Client: The residue that stands out at this site is an arginine projecting from a helix toward the antibody's acidic side chains. It belongs to a methylated-DNA--[protein]-cysteine S-methyltransferase from an unclassified Synechococcus.

The target sequence is: MGSDTVRFLLRPCWLGWILLAATPRGILAITLGDQPGPLSEELCQRHPAAELAAADPELEGWLAQVLAAIDEPVPPPPLDLGGTPFRRRVWQELTLIPAGRTVSYAELARRLGEPRSVRAVAQACGANPIALAIPCHRVIGSDGSLRGYRWGLERKKALLEREAGRHGT

The starting antibody Fv is: VH: QVQLQQSGAELMKPGASVKISCKSTGYSLTEYDTEWIKQRPGHGLEWIGEIIPGEDDINYNEKFKGKATFTADTSSNTAYMQLSSLTFEDSAVYYCARNNYHSADEDTYYWGQGTSVTVSS VL: DIVMTQSPSSLSASLGGRVTITCKASQDIGDYLGWYQHRPGKGPRLLIHYENKRAPGIPSRFSGGGSGRDYSFNISNLEPEDIATYYCLQMYGLSTFGGGTKLEIK

Predicted structure:
Amino acid sequence: MGSDTVRFLLRPCWLGWILLAATPRGILAITLGDQPGPLSEELCQRHPAAELAAADPELEGWLAQVLAAIDEPVPPPPLDLGGTPFRRRVWQELTLIPAGRTVSYAELARRLGEPRSVRAVAQACGANPIALAIPCHRVIGSDGSLRGYRWGLERKKALLEREAGRHGT
Amino acid sequence: QVQLQQSGAELMKPGASVKISCKSTGYSLTEYDTEWIKQRPGHGLEWIGEIIPGEDDINYNEKFKGKATFTADTSSNTAYMQLSSLTFEDSAVYYCARNNYHSADEDTYYWGQGTSVTVSS
Amino acid sequence: DIVMTQSPSSLSASLGGRVTITCKASQDIGDYLGWYQHRPGKGPRLLIHYENKRAPGIPSRFSGGGSGRDYSFNISNLEPEDIATYYCLQMYGLSTFGGGTKLEIK
């Protein structure tokens, strides 16, 4: 991760509040919550020099792309991913799960060629820095249980229900 | 407060079975993985295995397959490990521990106080 | 199974001093490594997880580092309560402990 300036915006959305933060290379983080204050506080603890950019057209455009991808295929915005090589492999594999589909944690581990590392894969899903654009909400237990979601199981459920309601899918 | 409270010390005969309990408070055991660890004096710590909620898999260290069996009672929030066909080598302190593989939260690992099992004739 | 080779097996150090313990994994474990303290008469206590992240309440004199297969653990400014056996634990696959390092303070 470089030392580039972090810009962010906050918006209400159907999931509550959403924060999008970016560097010049792309989206660094997307987080969700019930209130905007705690979201900006969390970001600024990690990036003390982060600047609110409430009217930035680029960030507004990327947020619109991310939200639209729930309902229809749209081009992905650029991402600025940190993390270990293993975590990046997990997050990249997550982006291949289409809206309206789910996979189990065990199947995701198999797709990564790491069938004995289901725990490490699940932990990487929980470490996802970019809600929605990296769709960790599409991974569920083999028994169909939701297990966990960094931004709350109610949001995970709502995302899955909306994605399942898409036409002809 | 998160706590894992284990059952008391056991004096057992060779060939018997023992069941160790691990009662969890401050969280639901259906939300976290439960692991079991053996500490035999002079042999360090050995991972026995884990139970992962919502998966069909219970993972045992190969050395403990057939020796250890994990169960859980969600209504009492209590995990269990049964050790069968006890031998003198099963004399040890056994720990349960909580783990969370679905969160980036750093305070995910909590341990029980340990249960001493002594096998003697 | 992923084998964790921990060294040294024992250490002596002075109060206020510094020690380093290493673990080498038989394969890349993607930083899925923790460090545990086991004091006599107490249960094991997590100090460091995910290679270098301190567990809540753990002082900064405990630190971890490394990547891939090679990991290290440091205690600086040694205190009497640090007399313990220390273990690494990999959690990438089916978990395995290192052999342990017994620390004595003279």

Consultant: That is R119, numbering each chain sequentially. It forms salt bridges with heavy E35 and E50. Residues marked heavy or light are the antibody's, and the rest are the target's. All structures and binding outcomes here are computational predictions, not experimental measurements.

Client: What about heavy A104P? The alanine, in CDR-H3, rests against A127.

Consultant: It is expected to be a weaker binder, so the starting design stays. Proline lies against G126 instead, and its rigid ring may keep the loop from settling onto A127.

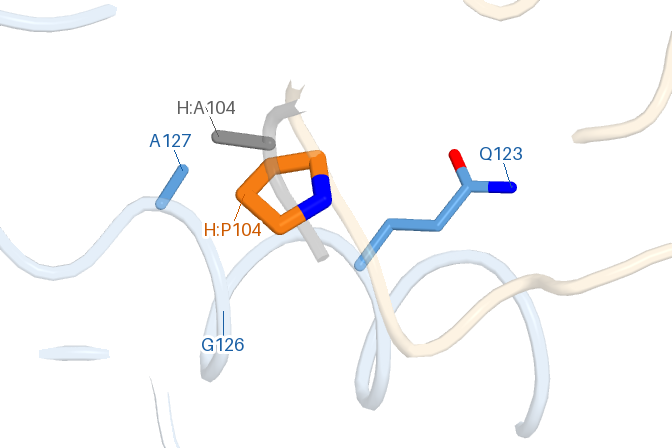
Heavy A104P beside Q123, G126 and A127, with the old side chain gray, the new one orange and the target blue. These views use one predicted model apiece and draw its polar contacts as dashes; the description keeps to bonds found in a majority of the models.

Client: And light G93R? This CDR-L3 glycine hydrogen-bonds to R119 through its backbone.

Consultant: Expect a much weaker binder, and the mutation is dropped. The predicted placement is too uncertain to describe contacts. A long, positive side chain plausibly fits badly so near R116 and R119.

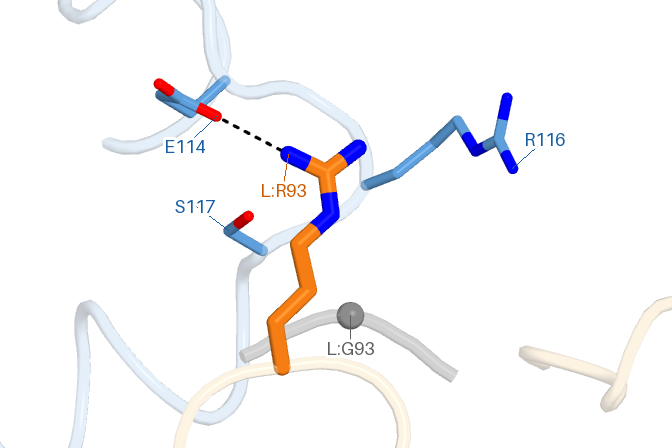
Light G93R with E114, R116 and S117.

Client: Light G30, in CDR-L1, only grazes T84. What does G30D do?

Consultant: This variant is expected to be a much stronger binder and becomes the best design so far. Aspartate packs against T84 and F86, hydrogen-bonding to T84 and the F86 backbone. Backbone NH groups at the start of a helix are good partners for a carboxylate, which may explain the gain. Light Y32 also gains a hydrogen bond to R87, though heavy Y101 loses contacts with R119 and Q123.

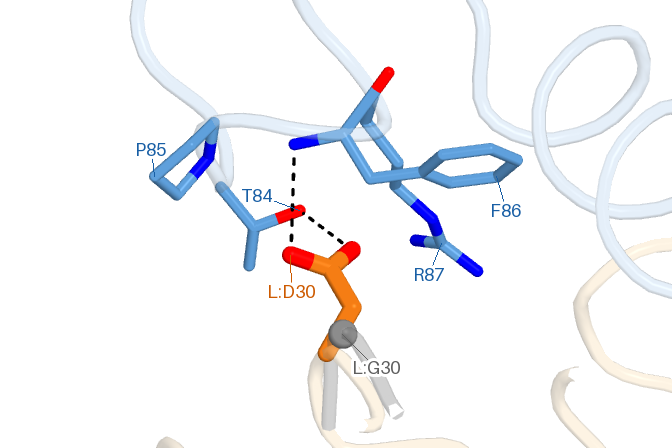
Light G30D with T84, P85, F86 and R87.

Client: Next is light D31N + light Y92I. The aspartate brushes T84. The tyrosine packs against F86 and E114 and hydrogen-bonds to E114, while its backbone bonds to S117.

Consultant: A stronger binder is expected, so both mutations carry forward. Light N31 packs against T84, and light I92 keeps the F86 and S117 contacts while giving up E114. Removing a negative charge beside light D30 may help, or a compact hydrophobe may suit F86, but the effects cannot be separated.

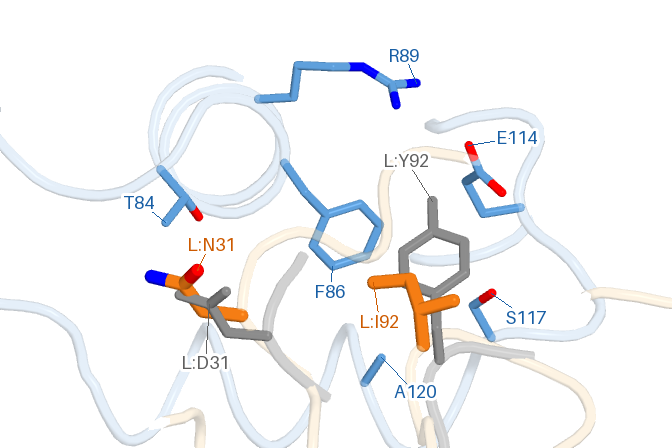
Light D31N + light Y92I with T84, F86, E114 and S117.

Client: How about heavy E31D + light M91R? The CDR-H1 glutamate hardly reaches S145 and R147, and the methionine's backbone hydrogen-bonds to R119.

Consultant: Together they are expected to make a stronger binder, now the best design so far. Heavy D31 forms a salt bridge with R147, light R91 keeps the backbone bond and packs against R119, and heavy I52 meets V118. These gains may outweigh the like charges, heavy D31 near D143 and light R91 near R119. Neither mutation can be credited alone.

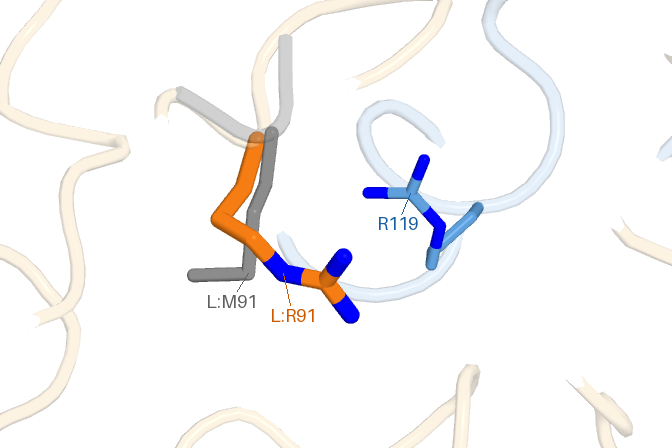
Light M91R with R119.

Client: Take heavy D57Y + heavy E106S. The CDR-H2 aspartate lies against V118, and the glutamate's backbone hydrogen-bonds to Q123.

Consultant: Predicted binding is about the same, and neither is kept. Tyrosine packs against R116 and V118 and hydrogen-bonds to the R116 backbone, while serine bonds to Q123. Heavy I52 loses V118, so the variant may just trade contacts.

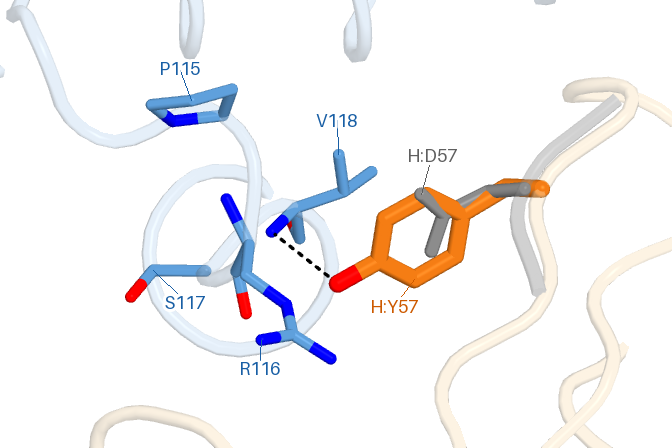
Heavy D57Y with P115, R116, S117 and V118.

Client: Heavy G54 makes backbone hydrogen bonds with S142 and R147. What happens with G54N?

Consultant: That is expected to give a weaker binder, so glycine stays. Asparagine keeps the S142 bond, adds hydrogen bonds to D143, and packs against D143 and R147. However, heavy I52 leaves V118 and heavy Y101 leaves Y105. Making room for a side chain may disturb the surrounding packing.

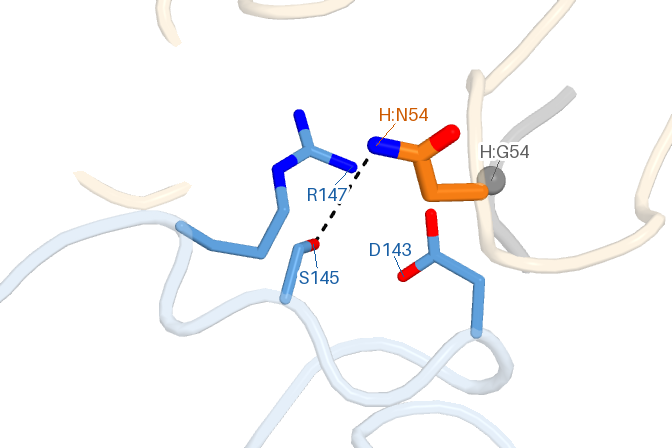
Heavy G54N with D143, S145 and R147.

Client: And heavy E55H + heavy A104Q? The glutamate packs against Y105 and hydrogen-bonds to S142 and the A106 backbone. The alanine sits on A127.

Consultant: The pair is expected to be a far weaker binder and is set aside. Histidine abandons those partners for G141, D143 and R147, and heavy D31 loses its salt bridge. Glutamine shifts to G126, as proline did. Losing a well-anchored carboxylate is a plausible cause, but either mutation could contribute.

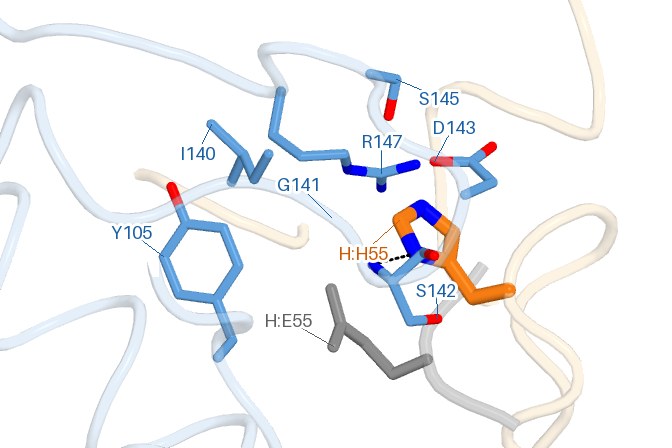
Heavy E55H with Y105, G141, S142, D143 and R147.

Client: What of heavy N59Q + heavy H102Y? The asparagine skims R116, and the histidine packs against Y105 and R147.

Consultant: Here the expectation is a weaker binder, so both are dropped. Glutamine hydrogen-bonds to the P115 backbone, and tyrosine keeps the packing and bonds to R147. Yet heavy G54 loses its R147 bond and heavy D57 loses V118. Perhaps CDR-H2 is displaced, though by which mutation is unclear.

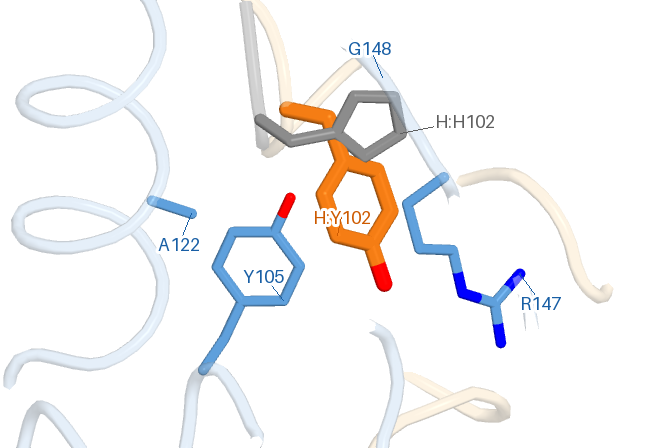
Heavy H102Y with Y105, A122, R147 and G148.

Client: Light L94 rests against R116. How does L94F compare?

Consultant: It is expected to be a weaker binder, and leucine stays. Phenylalanine still packs against R116, and light D1 gains a salt bridge there. Heavy E55 replaces heavy D31 as R147's salt-bridge partner, and heavy I52 loses V118. The contacts offer no clear explanation.

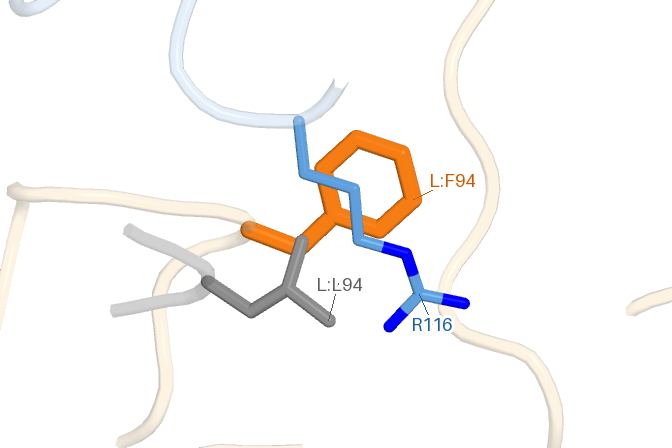
Light L94F with R116.

Client: Consider heavy D57Y + heavy S103D. The aspartate contacts V118, and the serine only just reaches Q123.

Consultant: The expected result is neither a stronger nor a weaker binder, so nothing carries forward. Heavy D103 remains peripheral. Tyrosine again engages R116 and V118, and heavy N59 and Y60 add hydrogen bonds to R116. The lost contact between heavy I52 and V118 may offset them.

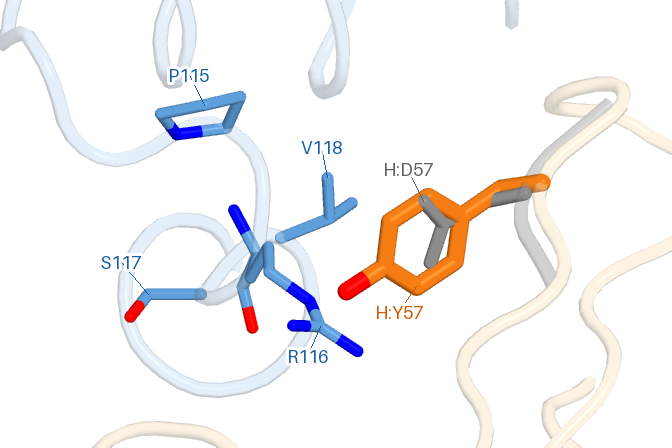
Heavy D57Y with P115, R116, S117 and V118.

Client: What about heavy D57Y + light G93S, changing the V118 contact and the glycine whose backbone bonds to R119?

Consultant: An equally strong binder is expected, roughly, and neither is adopted. Tyrosine meets V118 and the R116 backbone. Serine merely brushes R116 and S117, but the backbone of light L94 now bonds to R116 and R119. A small side chain seems tolerable here, unlike arginine.

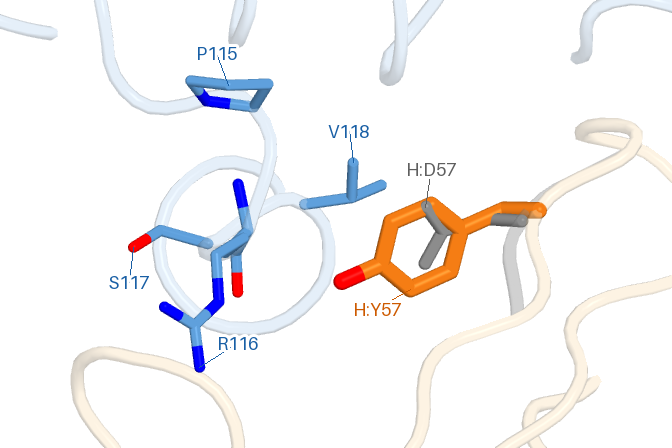
Heavy D57Y with P115, R116, S117 and V118.

Client: And heavy D57Y alone, replacing that aspartate against V118?

Consultant: Predicted binding hardly changes, so aspartate stays. Tyrosine packs against R116 and V118 and bonds to the R116 backbone, while heavy I52 again loses V118. This looks like an even exchange, and suggests the mutations paired with it also had little effect.

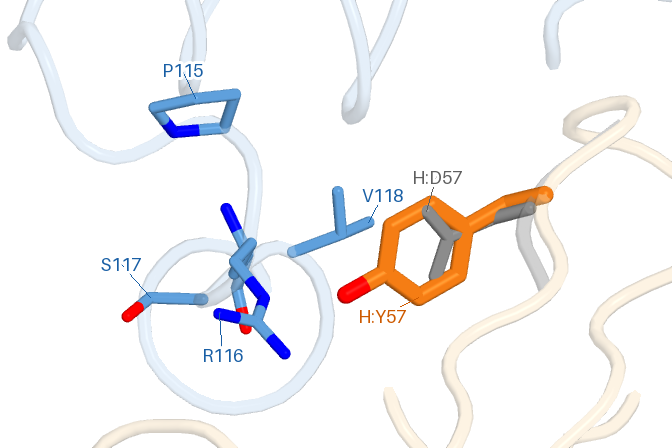
Heavy D57Y with P115, R116, S117 and V118.

Client: How about heavy D31Q + heavy N59Q? The aspartate forms a salt bridge with R147 but sits near D143, and the asparagine grazes R116.

Consultant: It is expected to be a comparable binder and is not kept. Heavy Q31 hydrogen-bonds to S145 and R147, heavy Q59 packs against R116, and heavy E55 takes over the R147 salt bridge. That handover, with less repulsion from D143, may balance the loss.

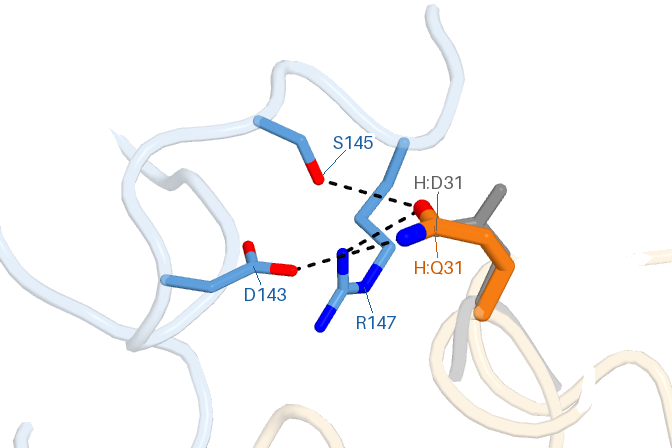
Heavy D31Q with D143, S145 and R147.

Client: Which design is best overall?

Consultant: The one with heavy E31D + light G30D + light D31N + light M91R + light Y92I. It is expected to be a much stronger binder than the starting design, and its interface is confidently predicted.

Its sequence is: VH: QVQLQQSGAELMKPGASVKISCKSTGYSLTDYDTEWIKQRPGHGLEWIGEIIPGEDDINYNEKFKGKATFTADTSSNTAYMQLSSLTFEDSAVYYCARNNYHSADEDTYYWGQGTSVTVSS VL: DIVMTQSPSSLSASLGGRVTITCKASQDIDNYLGWYQHRPGKGPRLLIHYENKRAPGIPSRFSGGGSGRDYSFNISNLEPEDIATYYCLQRIGLSTFGGGTKLEIK

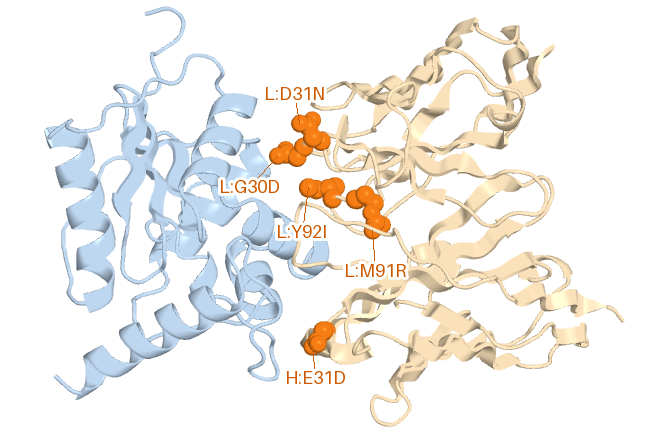
The final complex, with the target pale blue, the antibody pale orange and the side chains that differ from the start as orange spheres.

Client: What does this target want from a binder?

Consultant: The predictions favor acidic partners for its arginines: heavy D33, E35 and E50 around R119, and heavy D31 at R147, although a neutral hydrogen-bonding residue may serve at heavy 31. The clearest single gain is aspartate at light 30, facing T84 and the F86 backbone. Light Y32 and I92 supply hydrophobic surface for F86, light Y50 meets R87, and heavy Y101 and H102 lay rings against Y105. Heavy E55 anchors a carboxylate at A106 and S142.

They also favor small residues at heavy 54, heavy 104 and light 93. They disfavor arginine at light 93, asparagine at heavy 54, proline at heavy 104 and phenylalanine at light 94. Histidine at heavy 55 and tyrosine at heavy 102 are suspect, though each appears only in a pair. Extra contacts with R116 bring no predicted gain in these variants, so judge each new contact together with what it displaces.